# A helical minibinder against a GIY-YIG domain protein

The target is a GIY-YIG domain-containing protein from Flavobacteriaceae, and the sequence shown may be a single domain of it.

Target sequence: MKDANIASASKTKTYNKVQKEIKKWMRKNSFLITKNARWYVGITNDPSRRKREHKNKNNIQCLYWKTWNMKSVRLSLALETHFHNKGLLDKDLKGGYDRKTSKHIYVYKKFPTLINKLK

The site is helical. One stretch of the target supplies K11, Y15, N16 and Q19, and another runs from R74 to K86, mixing charged and polar side chains with the nonpolar L77 and A78.

Starting binder, 66 residues: DIIEEFIRRLLSLDDSDAMEGIRILRRVMRRGGSSIAELRAASADNDQILAVVDQLEAFKAQLEAQ

This is the structural model for those sequences.
Amino acid sequence: MKDANIASASKTKTYNKVQKEIKKWMRKNSFLITKNARWYVGITNDPSRRKREHKNKNNIQCLYWKTWNMKSVRLSLALETHFHNKGLLDKDLKGGYDRKTSKHIYVYKKFPTLINKLK
Amino acid sequence: DIIEEFIRRLLSLDDSDAMEGIRILRRVMRRGGSSIAELRAASADNDQILAVVDQLEAFKAQLEAQ
Repeated sequence: MKDANIASASKTKTYNKVQKEIKKWMRKNSFLITKNARWYVGITNDPSRRKREHKNKNNIQCLYWKTWNMKSVRLSLALETHFHNKGLLDKDLKGGYDRKTSKHIYVYKKFPTLINKLK
Repeated sequence: DIIEEFIRRLLSLDDSDAMEGIRILRRVMRRGGSSIAELRAASADNDQILAVVDQLEAFKAQLEAQ
């Protein structure tokens, strides 16, 4: 009875806390130089590997990369779903995530690739 | 926002039901859906998730009555 309510409140508290921290990080890093660049959100079981994959497989230079360990796939997936509903999905990404183990949520901005246009 | 309210209410369910609800929501979103009716149709086989959909409908009705 009371233990179930405490466990539910704890999950909601963690979800709300990290959501607020992500929004704060985004506000802090939306300065003039990159103000028009879009934010993207994803989940992974290994943030360092995923950042390298973005660069190596998708030619994406990730600015203001930050991660949070949600310790729960359910929480990471729920929070990713929230931000994807707001449009922060990177449609250029290839590959997926392991729904059984992706307990980390990450955010980044893509820098506009003027170099690719010139080449 | 109906989707955010659904997510928040799903977090109060047992772990297996909450994960099922998130999977249902993501399936609806992939089809471009976002309505309570679409969520209800997708949740037909899970009474716990249908109860959350009922809560959403009541929540929406209260907002519209203002």

The binder meets this surface mainly with its first two helices. All structures and effects described here come from computation, and none has been measured experimentally. Each variant is built on the incumbent, the best design so far, and compared with it.

## The face of helix 1

The binder substitution I7G is computed to be strongly unfavorable. In the starting design, I7 rests against the target's Y15, A78, T81 and H82, spanning both stretches of the site. With glycine there, the model cannot place the binder reliably. Glycine removes that nonpolar surface and also tends to destabilize helices, and either effect could contribute.

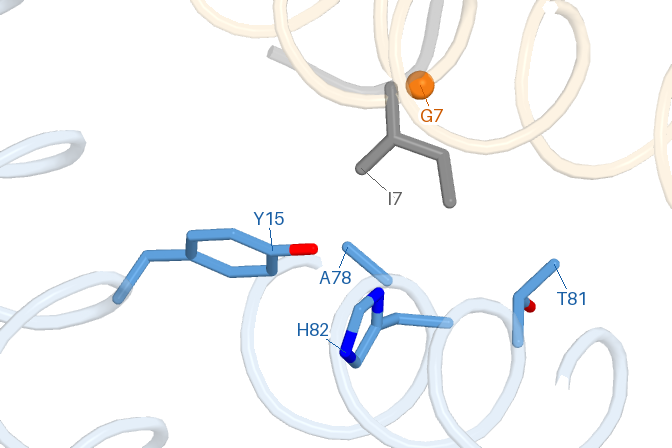
I7G overlaid on the incumbent's pose beside Y15, A78, T81 and H82, with the old side chain gray, the new one orange and target residues blue, as in all close-ups. These views use one predicted model apiece and draw its polar contacts as dashes; the description keeps to bonds found in a majority of the models.

Predicted affinity is higher with E4A, which becomes the incumbent. The binder's glutamate lies against target H82, whereas alanine only grazes it. Binder R8 also loses its contact with target Y15 and its hydrogen bond to N16. These losses do not explain the gain, though alanine's strong helical preference may play a part.

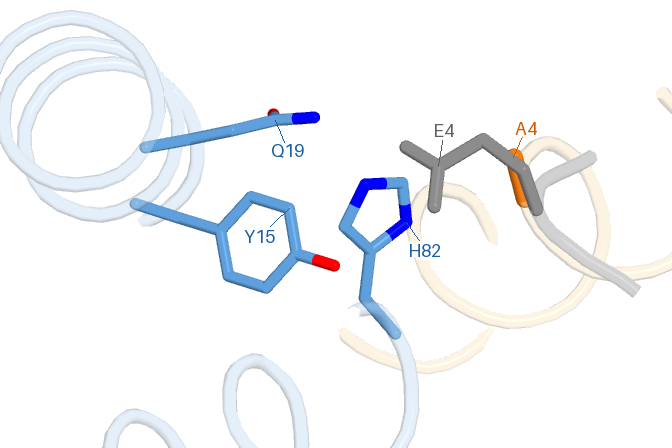
E4A with target residues Y15, Q19 and H82.

## The charged positions of helix 2

R26F brings a large predicted loss, and is set aside. The binder's arginine lies along target L77 and T81, forms a salt bridge with E80, and hydrogen-bonds to T81 and Y97. Phenylalanine could offer nonpolar contact but neither the charge nor the hydrogen-bond donors, which may be why no dependable complex emerges.

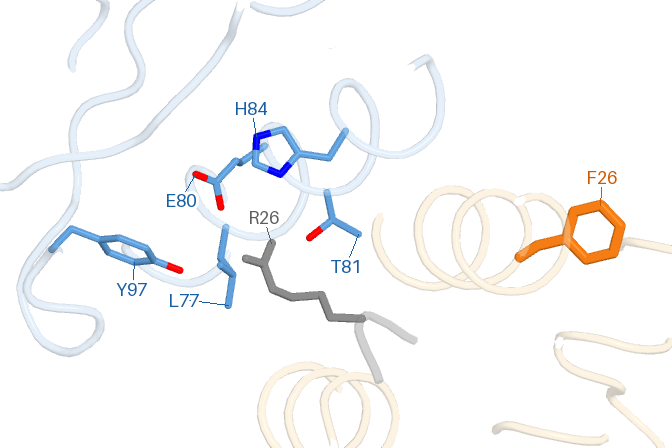
R26F on the incumbent's pose, near target L77, E80, T81, H84 and Y97.

D15P is expected to hurt badly. At the start of helix 2, binder D15 forms a salt bridge with target R74, and the proline variant has no well-defined placement. Proline removes the negative charge and restricts the backbone. Since the first turn of a helix often tolerates proline, the missing charge is a plausible cause.

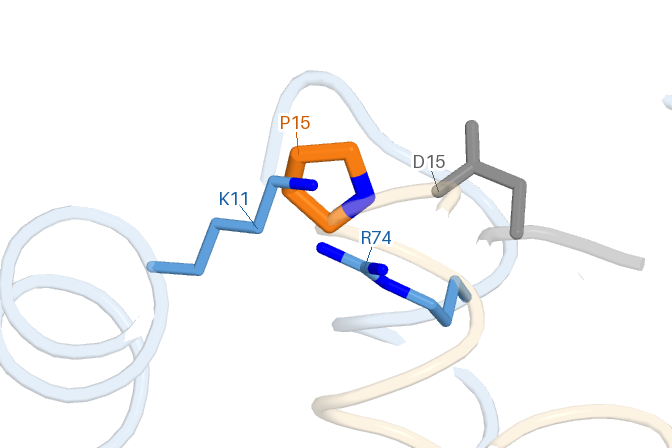
D15P on the incumbent's pose, with target K11 and R74.

Together, A18S and R26K make the binder much less likely to bind, by the model. Binder A18 touches target R74, while R26 holds its polar network around E80. The variant's position on the target is uncertain. Serine adds polarity at a nonpolar contact, and lysine keeps the charge but lacks arginine's broad, flat hydrogen-bonding group. Their effects cannot be separated.

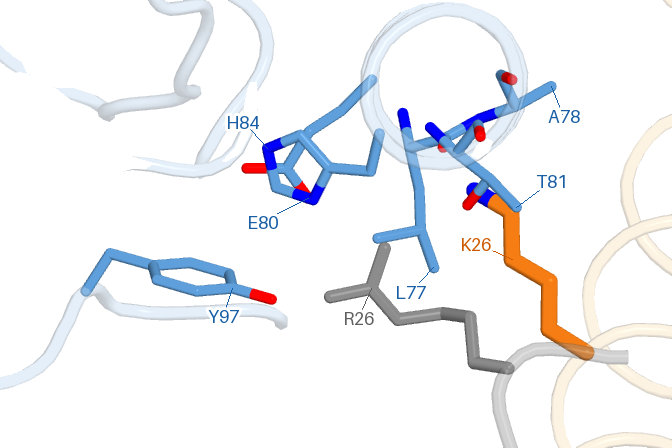
R26K, from the A18S and R26K pair, on the incumbent's pose with target L77, A78, E80, T81, H84 and Y97.

## The nonpolar middle of the interface

With I7D, predicted affinity is far lower. The isoleucine enclosed by target Y15, A78, T81 and H82 gives way to a short, charged side chain, and the model finds no convincing arrangement. Burying a carboxylate costs it its water. Taken with the glycine result, this suggests that the patch needs nonpolar bulk from the binder.

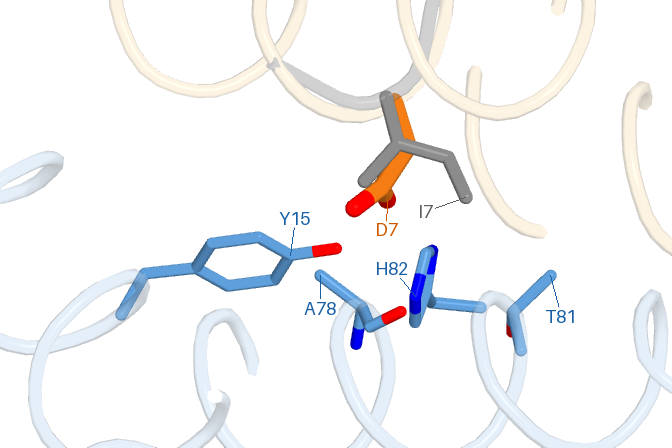
I7D on the incumbent's pose, among target Y15, A78, T81 and H82.

I22V is also computed to be very unfavorable. Binder I22 sits against target L77 and A78. Valine is similarly branched and only one carbon smaller, yet the complex is no longer predicted with confidence. The extra reach of isoleucine may be needed to close the gap to this nonpolar patch.

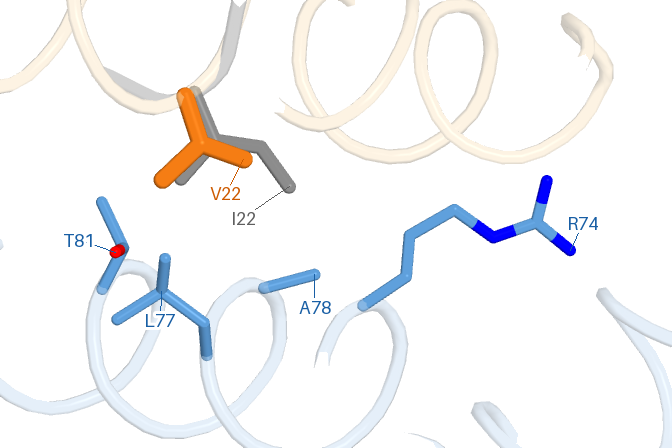
I22V on the incumbent's pose, facing target R74, L77, A78 and T81.

## The surface around target R74

A18F is expected to help, and joins E4A in the incumbent. The binder's alanine contacts only target R74, while phenylalanine reaches both R74 and A78. An aromatic ring suits the long, partly nonpolar side chain of arginine, so fuller coverage of this surface is a likely reason.

Neighboring contacts shift as well. The backbone of binder D14 gains a hydrogen bond to target R74, and target H84 gains a hydrogen bond from binder R26 and a contact with M29. Binder L11 and M19 lose their side-chain contacts with R74, and M19 also leaves target V73.

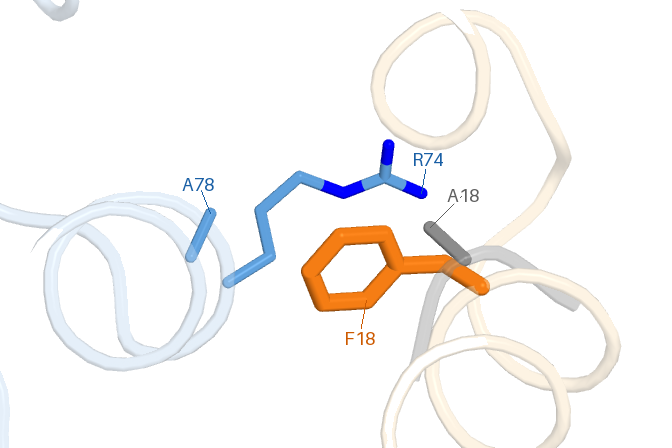
A18F beside target R74 and A78.

For L13Y, the result is a large predicted loss. Binder L13 lies in the loop between the helices and hydrogen-bonds to target R74 through its backbone. Tyrosine could in principle make the same bond, so the contacts do not explain why the model fails to settle on a complex. The larger ring may disturb the loop's shape.

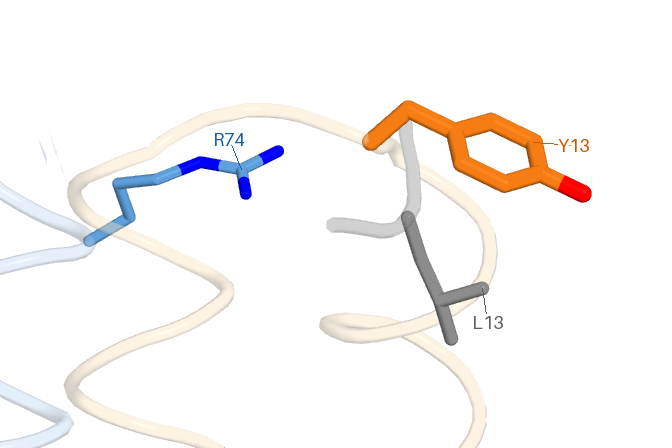
L13Y on the incumbent's pose, with target R74.

D15P, now on the F18 background, is again computed to be strongly unfavorable. It removes the binder's salt bridge to target R74 and leaves the binding mode unresolved. The aromatic contact with that same arginine apparently cannot make up for the change.

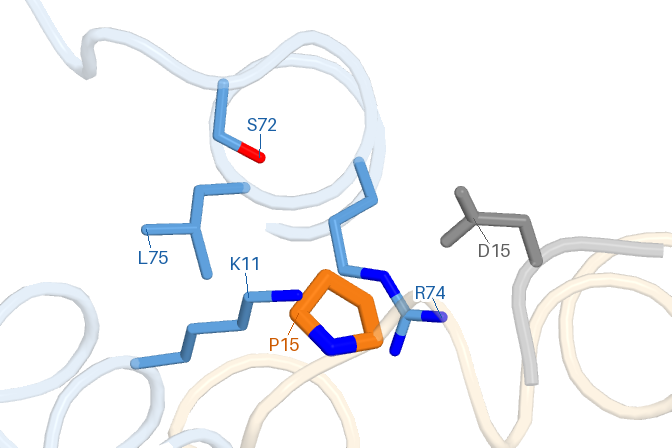
D15P on the incumbent's pose, near target K11, S72, R74 and L75.

## Both ends of helix 1

The pair A4D and S12A is more likely to bind, by the model, and both substitutions are carried forward. Where binder A4 only brushes target H82, aspartate lies against it and hydrogen-bonds to Y15, Q19 and H82. At the other end of the helix, binder S12 gives up a hydrogen bond to target S8, and alanine makes only faint contact with S8 and R74.

Elsewhere, binder R8 now meets target T12 and binder L11 returns to R74, while the D14 backbone bond to R74 and the M29 contact with T81 disappear. A short carboxylate seems well matched to the polar groups around position 4, but the gain belongs to the pair, since neither substitution is tested alone.

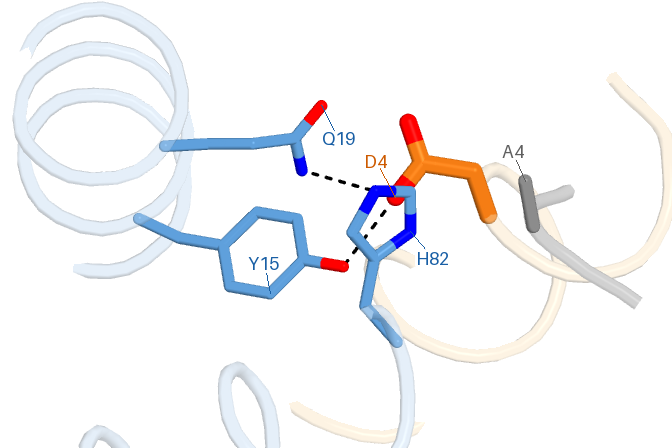
A4D, from the A4D and S12A pair, with target Y15, Q19 and H82.

Combining L11I with A12E gives a far lower predicted affinity. Binder L11 nestles against target Y15, R74 and L75 and bonds to R74 through its backbone, while A12 is at the fringe of the interface. The variant cannot be positioned with any certainty. Isoleucine branches closer to the backbone and may spoil the fit, and glutamate adds bulk and charge, so either could be responsible.

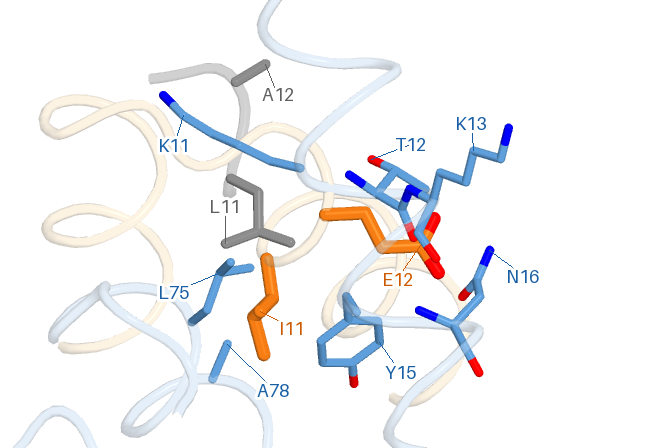
L11I and A12E on the incumbent's pose, with target K11, T12, K13, Y15, N16, L75 and A78.

## Along helix 2

On the incumbent carrying D4, A12 and F18, D15P is once more expected to hurt greatly. This time the model yields a structure to inspect. The salt bridge to target R74 is gone, and proline makes no lasting contact in its place. Binder L11 loses both its backbone bond and its side-chain contact with R74, and binder R8 leaves target T12. The disruption thus extends into helix 1, suggesting that D15 helps hold this whole end of the interface in place.

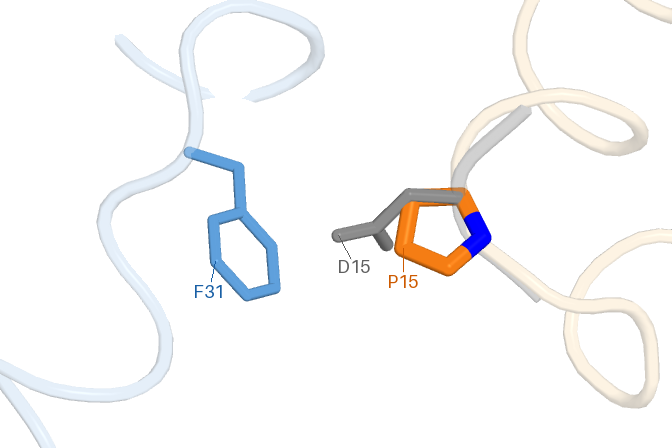
D15P with the incumbent binder laid onto the variant's pose, showing target F31.

E20T leaves predicted affinity essentially unchanged, so the incumbent stays. Neither glutamate nor threonine at this binder position keeps a regular contact with the target, which probably explains the tolerance. Binder M29 regains contact with target T81, to no evident benefit.

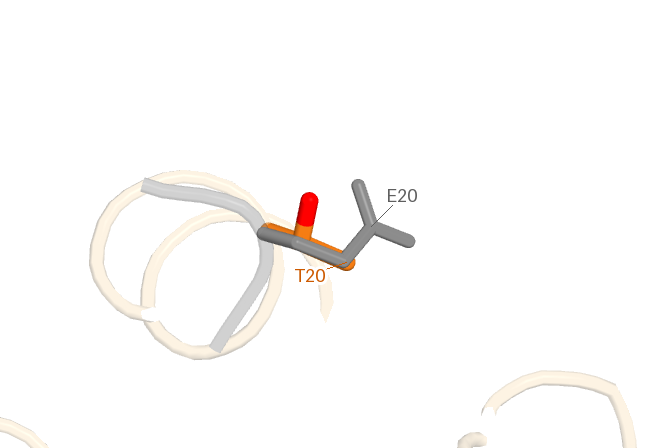
E20T, with no target residue near enough to be drawn.

D15P combined with R31E produces a large predicted loss. Binder D15 again gives up its salt bridge to target R74, whereas R31 has no persistent target contact to lose. No reliable complex results. Proline alone is already very unfavorable on this background, so the variant shows only that the charge reversal does not rescue it.

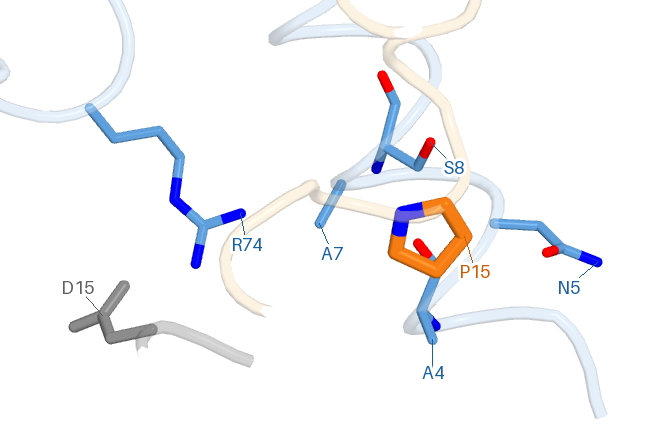
D15P, from the D15P and R31E pair, on the incumbent's pose with target A4, N5, A7, S8 and R74.

## The surface around target T81 and H82

I7Y with I22F is computed to be highly unfavorable. In the incumbent, binder I7 fits against target Y15, A78, T81 and H82, and I22 against L77 and T81. With both enlarged to aromatic rings, the placement becomes doubtful. Crowding in a closely fitted region is a reasonable inference, though it cannot be assigned to either ring.

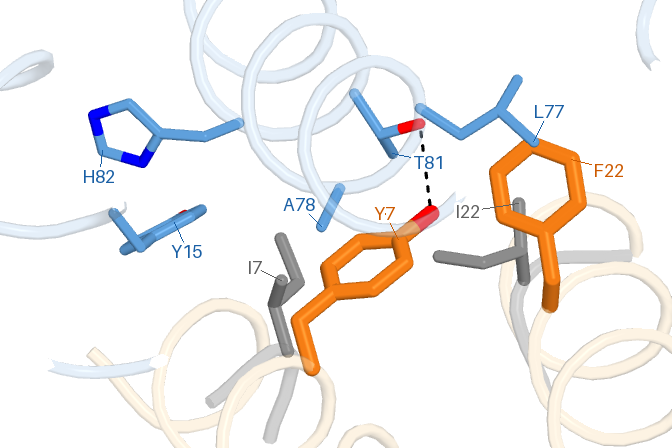
I7Y and I22F with target Y15, L77, A78, T81 and H82.

D4L leaves the binder far less likely to bind, by the model. Binder D4 hydrogen-bonds to target Y15, Q19 and H82. Leucine has a similar shape but cannot make those bonds, and the model finds no secure binding mode. Missing bonds are probably not the whole reason, because alanine also lacks them and is favored over the original glutamate. A bulky nonpolar group may shield these polar residues from water in a way that a small one does not.

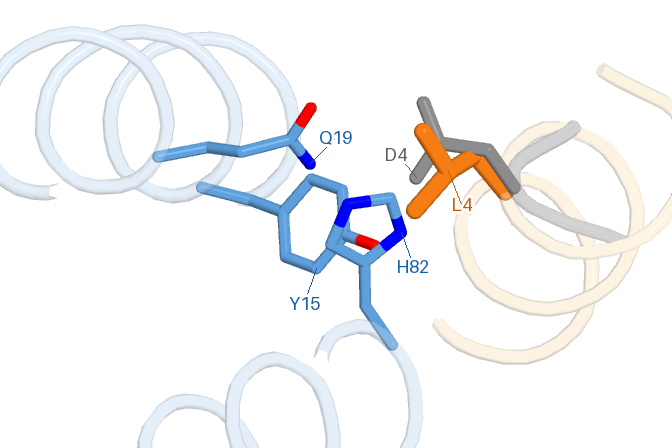
D4L on the incumbent's pose, beside target Y15, Q19 and H82.

## What the target asks of a binder

The best design overall is the incumbent established by A4D and S12A. It differs from the start by E4D, S12A and A18F, has a much higher predicted affinity, and its interface is modelled with confidence.

Final binder: DIIDEFIRRLLALDDSDFMEGIRILRRVMRRGGSSIAELRAASADNDQILAVVDQLEAFKAQLEAQ

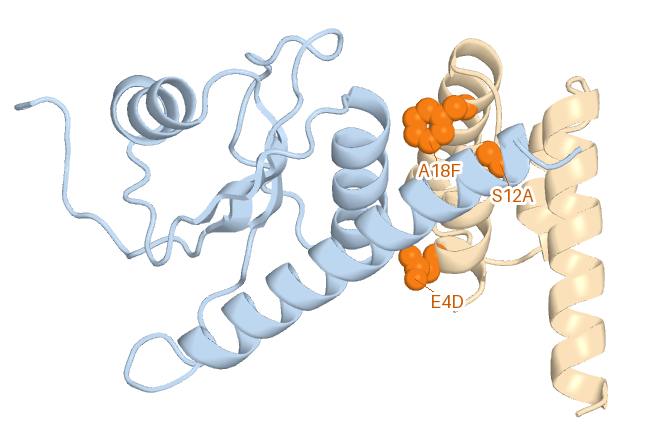
The whole final complex, with the target pale blue, the binder pale orange and the side chains that differ from the start as orange spheres.

The predictions favor a closely fitted nonpolar center, with isoleucine at binder positions 7 and 22 covering the target around Y15, L77, A78 and T81. Binder L11 extends this surface, although it is varied only as part of a pair. Extra bulk is favored at position 18, where phenylalanine covers target R74 and A78.

Around that center, the predictions favor specific polar partners: binder D15 for target R74, binder R26 for target E80, T81 and H84, and binder D4, alongside A12, for target Y15, Q19 and H82. Leucine is best kept at position 13, in the loop whose backbone meets target R74. Position 20, off the interface, accepts threonine.

The model argues against glycine or aspartate at binder position 7, valine at 22, aromatic rings at 7 and 22 together, leucine at 4, tyrosine at 13, proline at 15 and phenylalanine at 26. The pairs A18S with R26K and L11I with A12E are also best avoided.